# Reshaping a minibinder's contact surface on a hemerythrin-like domain

The target is a hemerythrin-like domain-containing protein from Pseudonocardiaceae.

Target sequence: MNSSEHGDPRSHALYLHLVEVHKIYRRELTRLREEMAKLPTGSGISAFPRDMRLRDLRLNCMQFCDALRSHHSVEDGQMFPQLRQLSPAAGPIVDRLESEHRRIAELVSRLENTVTSLARDPSSIAVMAKELTELGDDLEAHLDNEENSLLEVLGSA

Starting binder: MKAFKKLIDKAEKLFEKYIEDEDDDDDDISDEEEEKIKKAFKKVRENGSKESLEELYELLFRIAKDKDLGAGFLYMMDLVRYAYILYLLEDE

In silico complex, binder last:
Amino acid sequence: MNSSEHGDPRSHALYLHLVEVHKIYRRELTRLREEMAKLPTGSGISAFPRDMRLRDLRLNCMQFCDALRSHHSVEDGQMFPQLRQLSPAAGPIVDRLESEHRRIAELVSRLENTVTSLARDPSSIAVMAKELTELGDDLEAHLDNEENSLLEVLGSA
Amino acid sequence: MKAFKKLIDKAEKLFEKYIEDEDDDDDDISDEEEEKIKKAFKKVRENGSKESLEELYELLFRIAKDKDLGAGFLYMMDLVRYAYILYLLEDE
């Protein structure tokens, strides 16, 4: 097992590809936050049901949530088990990352529920804004932590 | 191996949906680029080789690099990147 001592070029490629995927999610999160900030709040909420910006925001948000859930599902089910096999030091790191995924999944589920209810009750737009901020802050911190932690594991393997 | 190919099948379906939903006035991807992507997916289905996966991913990355593509295209790319990641890990 000589490849684990010298850093595997495939492991470095894996890290670089992961970083590029994370840029996609950071970019789309930024777009969602900007779209959210452009919507009226307060007394203007009841005029929303047919606003194209609200419709587009809801669709983009649901697509983002579905993609993020799929992204973490692949990590939890496929990538992380293999990372545990690469290095004894990976176990505690993966445990922490999986816990962060569970937290993010909770935030994603709450946001999805709120976005769904907006179709019938536009007054929930303020709740959606708060939940998007919470998800966004936690997600960005998680992506940073994952990149830093996995660089160490993948580089040492 | 099954997970890798399942992801590619999923990515191809997302690409087909993206193309169906594309506005006719869209400066998104060209007919030539669309055909290249279709051929690259076909190569992966038929061969499943590291080279075919790399060709598909690199083609998608080049097309997306200089364009403001819709989110659906980018999420399709995510699945292709993950299929490649799984291939690399399983090859170990």
């Amino acid at each position: 097992m000589n490849s684990s001592e010298h850093g595997d070029p495939r492991s470095h490629a894996l890290y670089l590809h992961l970083v590029e995927v994370h840029k996609i999610y950071r970019r789309e999160l930024t777009r969602l936050r900007e779209e959210m900030a452009k919507l009226p709040t307060g007394s203007g909420i009841s005029a929303f049901p047919r606003d194209m910006r609200l419709r587009d925001l809801r669709l983009n948000c649901m697509q983002f949530c579905d993609a993020l859930r799929s992204h973490h599902s692949v990590e939890d089910g496929q990538m992380f088990p293999q990372l545990r096999q690469l290095s004894p030091a990976a176990g505690p790191i993966v445990d922490r990352l999986e816990s962060e995924h569970r937290r993010i999944a909770e935030l994603v589920s709450r946001l999805e529920n709120t976005v769904t209810s907006l179709a019938r009750d536009p007054s929930s737009i303020a709740v959606m804004a708060k939940e998007l901020t919470e998800l966004g802050d936690d997600l960005e911190a998680h992506l940073d932590n994952e990149e830093n932690s996995l660089l160490e594991v993948l580089g040492s393997a | 191996m099954k997970a890798f190919k399942k992801l590619i099948d999923k990515a191809e379906k997302l690409f087909e949906k993206y193309i169906e939903d594309e506005d006719d006035d869209d400066d998104d991807i060209s007919d030539e680029e669309e055909e290249k992507i279709k051929k690259a997916f076909k190569k992966v289905r038929e061969n499943g080789s590291k080279e075919s996966l790399e060709e598909l991913y690199e083609l998608l990355f080049r097309i997306a690099k200089d364009k403001d593509l819709g989110a659906g295209f980018l999420y399709m790319m995510d699945l292709v990147r993950y299929a490649y990641i799984l291939y690399l890990l399983e090859d170990e």

Every structure and every outcome described here was computed, and none was measured.

## Helix 4 and the binder's C-terminal end

The first trial made two swaps in the binder's helix 4, Y82D and L89F. The pair ranked worse than the starting design, which stayed the best design so far. Y82 had packed against the target's H71, V74 and E75 and hydrogen-bonded to E75, while L89 had rested on the target's L14, M79 and Q82. The model gave no reliable placement for the variant, so its new contacts are unknown. Aspartate, small and charged, probably could not replace tyrosine's broad ring.

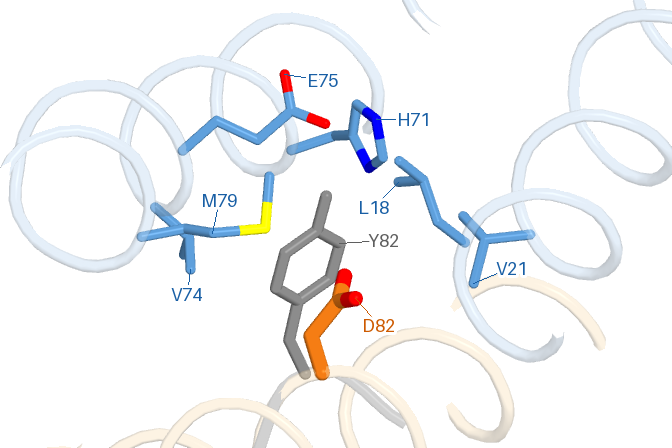
Y82D laid onto the earlier design's pose, with the old side chain in gray, the new one in orange and target residues including H71, V74 and E75 in blue. Dashes in these pictures mark polar contacts in a single prediction; the text counts only contacts that most of the models share.

The next trial, again from the starting design, combined D78N and R81V. It ranked about level, and the swaps were not kept. D78 had hydrogen-bonded to the target's Y25 and H71; R81 had reached the backbone of the target's E20 with a hydrogen bond and packed on E20 and V21. Without a dependable pose for the variant, the contacts cannot explain why so little changed.

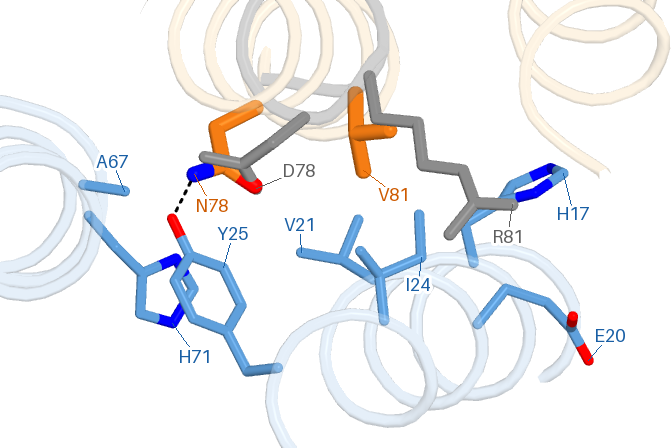
D78N and R81V beside the target's H17, E20, V21, Y25 and H71.

L74M and Y82R came next, and the modelled interface deteriorated, so the starting design still stood. L74 had made only slight contact with the target's I24, R27 and E28, whereas Y82 held the H71, V74 and E75 patch. No trustworthy pose emerged. Arginine could in principle pair with the acidic E75, but it lacks an aromatic ring, which may be what this patch rewards.

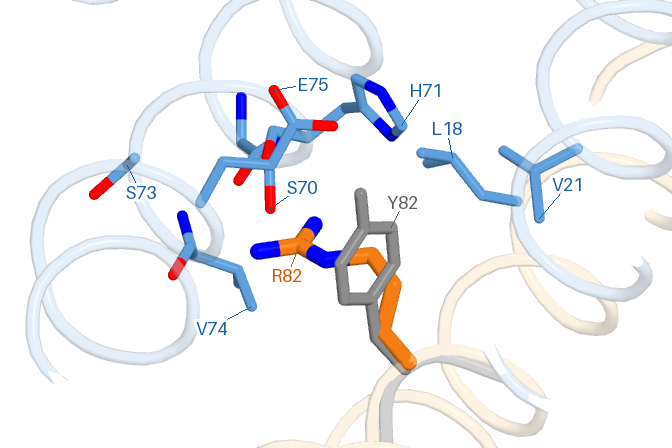
Y82R laid onto the earlier design's pose, near the target's H71, V74 and E75.

Position 74 was then changed differently, with L74Y, alongside E92S at the C-terminal end. This version scored above the starting design and became the best design so far. Y74 now packed on the target's R27, probably because its side chain is larger than leucine's. E92 had formed a salt bridge with the target's R10, and S92 kept only a faint contact there. The trial does not show how much each swap contributed.

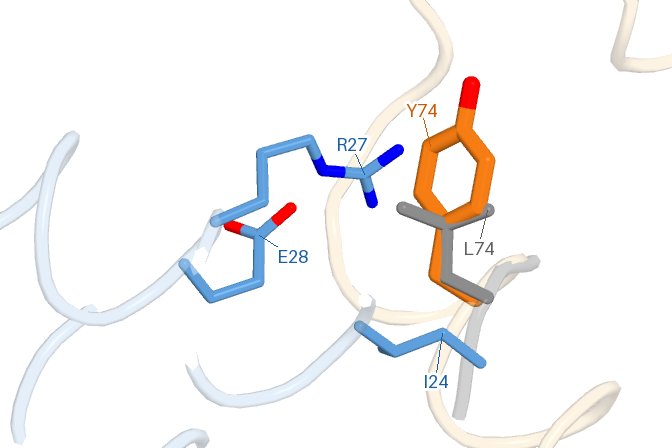
L74Y beside the target's I24, R27 and E28.

## Helix 4 and its neighbor, helix 1

From that new best, R81S and L86K were tried together. The result was about level, and neither was carried forward. R81 had been packing on the target's E20 and V21; S81 instead packed on and hydrogen-bonded to H17. At position 86, lysine kept leucine's packing on the target's Q78 and added a hydrogen bond to it. These new polar contacts may have roughly balanced what was lost.

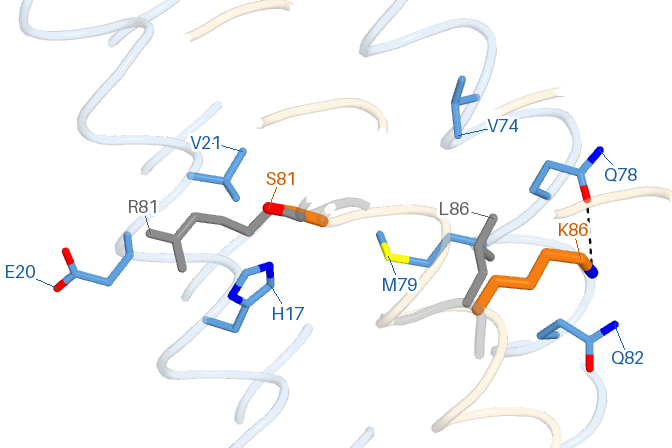
R81S and L86K near the target's H17, E20, V21 and Q78.

A3M in helix 1 and L88F in helix 4 were paired next, and the design ranked worse, so both were dropped. Residue 3 packed on the target's Q78 before and after. L88, however, had packed on the target's L14, and F88 turned up against R10 instead. Trading a nonpolar partner for a charged one is a plausible cost. Y82 also lost its packing on the target's L18, though Y75 gained I24.

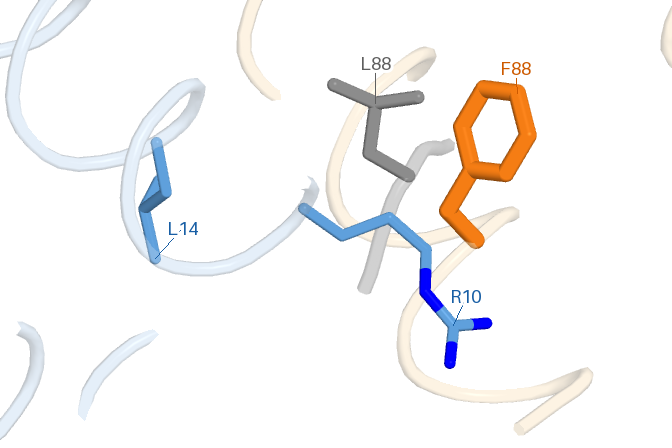
L88F beside the target's R10 and L14.

## The tyrosines of helix 4

The following trial joined Y75L to L88W. It scored far below the best design so far, which was retained. Y75 had been packed among the target's Y25, E28, Q63, F64 and A67, and L88 had rested on L14. The variant had no reliable pose. Leucine is nonpolar but not aromatic, so it probably filled this mixed site less well.

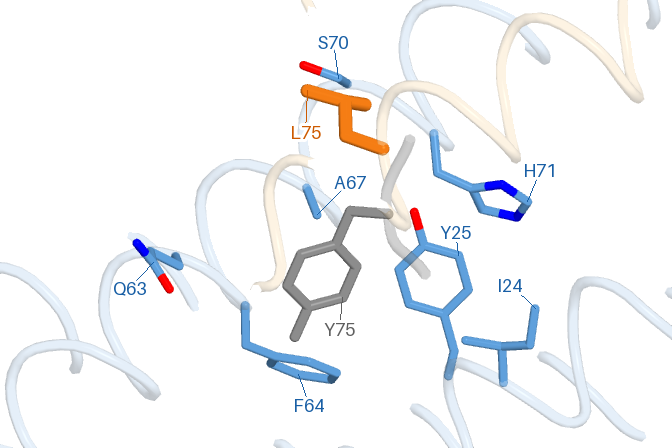
Y75L among target residues including I24, Y25, Q63, F64 and A67.

Y75D was tested with R81Q, and again the modelled interface deteriorated greatly, leaving the best unchanged. The same tyrosine site was affected, along with R81's packing on the target's E20 and V21. No dependable pose was available here either. An acidic side chain is a poor match for F64 and A67, and it brings negative charge near the target's E28.

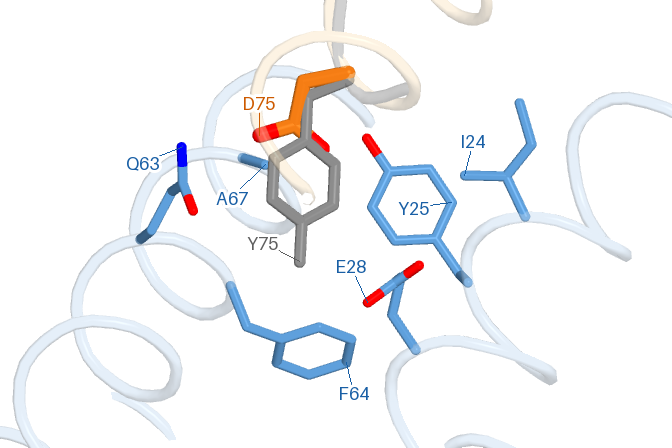
Y75D laid onto the earlier design's pose, among the target's Y25, E28, Q63, F64 and A67.

L7M and Y82N formed the next pair, which ranked worse and was set aside. L7 in helix 1 had packed on the target's V74. Y82 had by now settled against the target's L18, V21, H71, V74, E75 and M79, with hydrogen bonds to H71 and E75. The new contacts could not be modelled with confidence. Asparagine is polar but small, and likely covered much less of that surface.

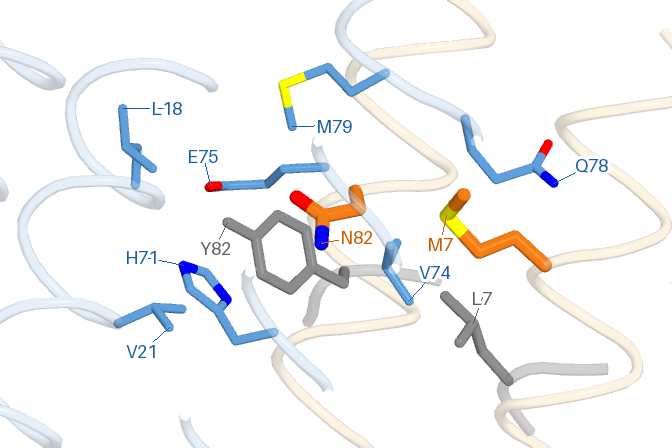
Y82N and L7M near the target's H71, V74, E75 and M79.

## Helix 3 and the middle of helix 4

Y57F in helix 3 was combined with D78Q in helix 4. The pair ranked better and became the best design so far. Residue 57 had no steady target contact before or after. D78 had hydrogen-bonded to the target's Y25 and H71; Q78 kept the bond to Y25, lost the one to H71, and packed on V21, I24 and Y25. Nearby, R81 gained packing and a hydrogen bond at the target's H17. The contacts do not settle which swap, or which of these changes, mattered most.

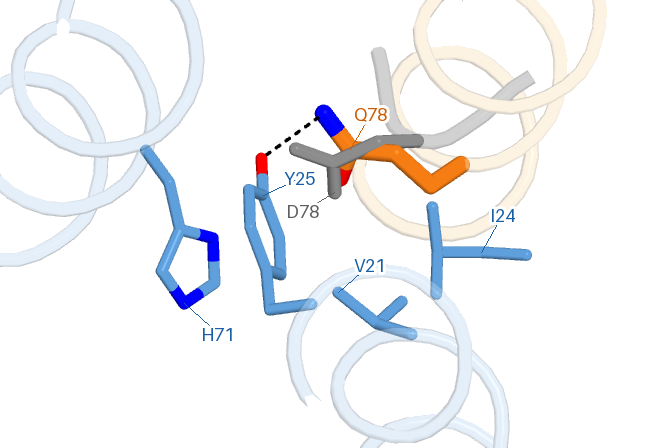
D78Q beside the target's V21, I24, Y25 and H71.

## The loop before helix 4, with positions 81 and 88

L69I in the loop and R81Y in helix 4 were tried on this new best. The variant scored far below it and was not kept. L69 had no steady target contact, while R81 packed on the target's H17, E20 and V21 and hydrogen-bonded to H17. The variant's pose was unreliable. Since valine and serine at position 81 had each been in level-ranking pairs, the loss of arginine alone is a weak explanation; tyrosine's bulky ring may have been the difficulty.

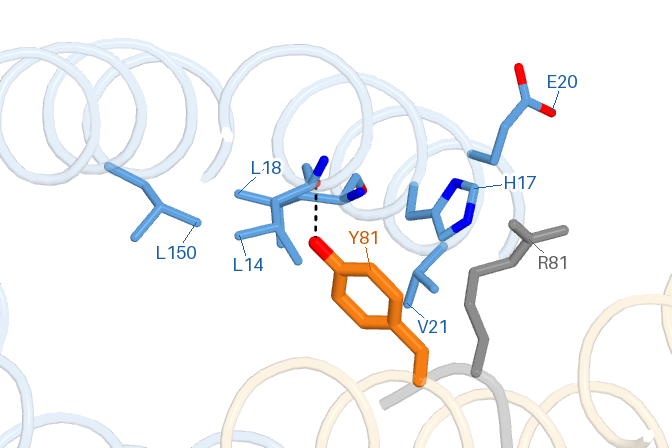
R81Y near the target's H17, L18, E20 and V21.

D68N was then paired with L88G. The modelled interface became far worse, and the best design so far stood. D68's salt bridge with the target's R31 gave way to a slight contact, and L88's packing on L14 disappeared, leaving G88 only just touching R10. Asparagine has no charge and glycine no side chain, so both swaps plausibly removed something useful.

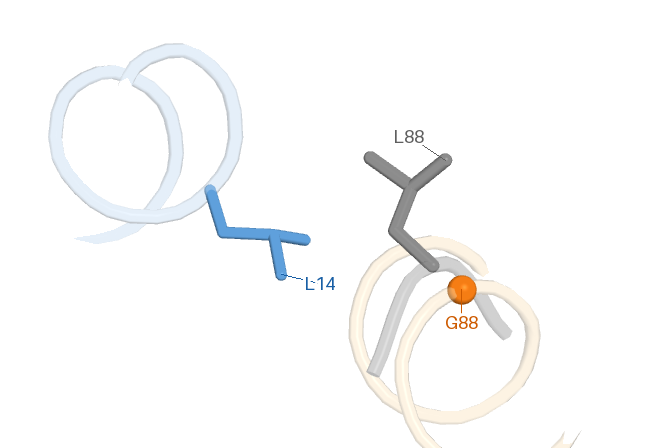
L88G beside the target's L14.

## Helix 4, from position 71 to position 85

A71G and Y82W came next, and the pair ranked worse, so neither was adopted. W82 still packed on the target's H71, V74, E75 and M79, gaining L18 and losing V21, but its hydrogen bond moved from E75 to H71. Farther along, Y75 lost its packing on the target's I24 and Y25, and Y74 lost I24. Those losses may account for the drop, since tryptophan itself stayed well packed.

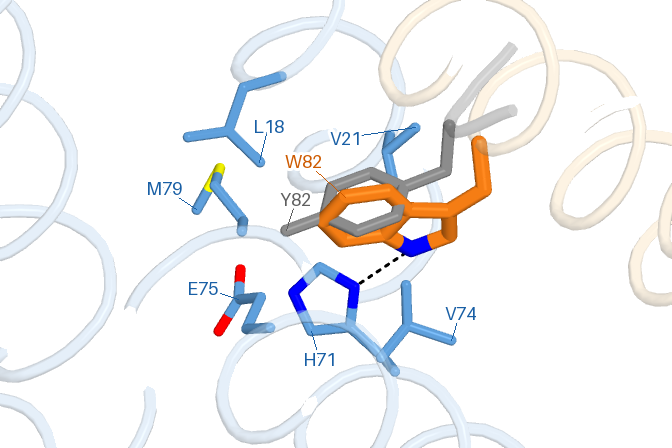
Y82W among the target's L18, V21, H71, V74, E75 and M79.

Y74W and I85L were tested together and ranked far worse, leaving the best in place. Y74 had packed on the target's I24 and R27, and I85 on L14, H17 and L18. Both swaps kept broadly similar chemistry, and with no reliable pose the contacts do not explain so large a fall.

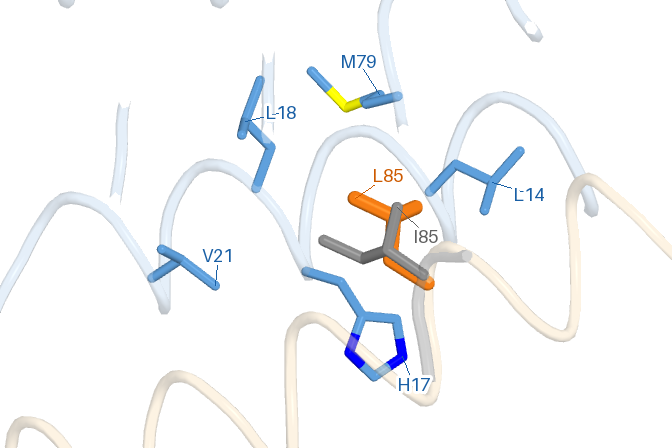
I85L near the target's L14, H17 and L18.

## Position 78 and more distant sites

A3Q and Q78M were the next swaps, and the result scored far below the best design so far. In helix 1, Q3 gained packing and a hydrogen bond at the target's own Q78. In the binder, M78 kept the packing on the target's V21, I24 and Y25 but lost the hydrogen bond to Y25, and Y75 lost its packing on Y25. The contacts alone do not explain the size of the drop.

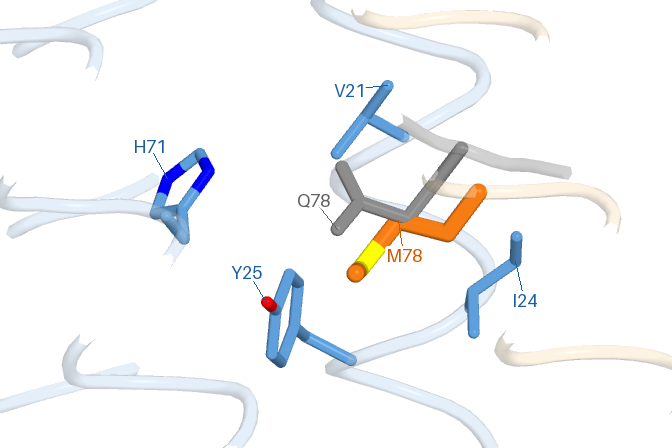
Q78M beside the target's V21, I24, Y25 and H71.

From the same best design, E34L in helix 2 was joined to Q78G in helix 4. This pair ranked far better and became the new best. Residue 34 had no steady target contact before or after, and G78 retained only slight contact with the target's V21 and I24. Elsewhere, D68 added a salt bridge with R27 and Y75 regained F64, while Y74 lost I24. Glycine's small size may have let neighboring side chains settle better, but the contacts cannot separate that from an effect of E34L.

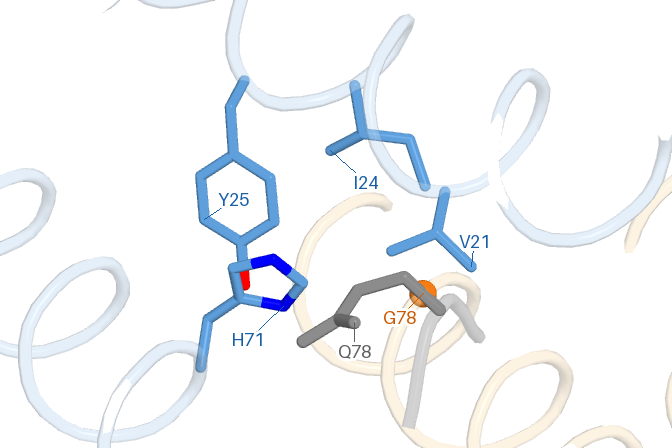
Q78G beside the target's V21, I24, Y25 and H71.

That last variant is the overall best design. It carries L74Y, E92S, Y57F, E34L and Q78G, and was predicted to rank far better than the starting binder.

Final design: MKAFKKLIDKAEKLFEKYIEDEDDDDDDISDEELEKIKKAFKKVRENGSKESLEELFELLFRIAKDKDLGAGFYYMMGLVRYAYILYLLEDS

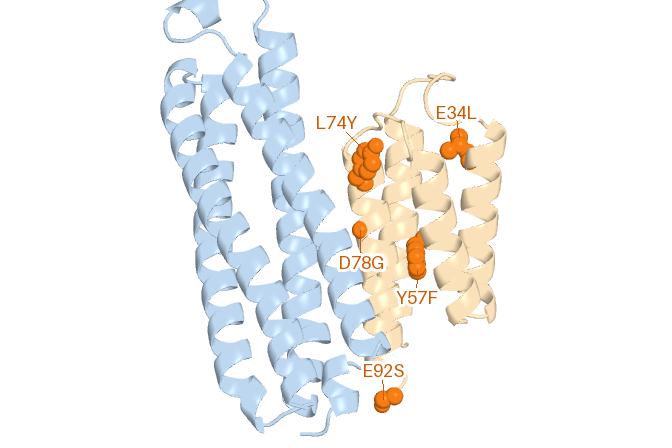
The whole final complex, with the target in pale blue, the binder in pale orange and the side chains that differ from the start as orange spheres.

## What this target wants from a binder

The predictions favor a helix 4 that carries most of the interface. Tyrosine is the side chain to keep at position 75, among the target's Y25, E28, Q63, F64 and A67: leucine and aspartate both appeared in much weaker designs. Tyrosine is also favored at 82, against H71, V74, E75 and M79, since aspartate, arginine, asparagine and tryptophan all appeared in lower-ranking pairs.

Leucine suits position 88, facing the target's L14; phenylalanine, tryptophan and glycine all came with losses. Nonpolar side chains at 7, 85 and 89 also look worth keeping, though each was tested only once and alongside another swap. In the loop, an acidic D68 matches the target's basic R27 and R31.

Some positions are more forgiving. Valine or serine at 81 came at little predicted cost, but tyrosine there is best avoided. Tyrosine at 74 arrived with a gain, as did losing the salt bridge from position 92, so that bridge seems dispensable in this setting. At 78, more contact did not mean a better rank: glycine accompanied the largest gain and methionine a large loss, each with a partner swap that leaves the cause open. The predictions therefore favor protecting the tyrosine and leucine anchors first, and testing position 78 and the E34L swap separately.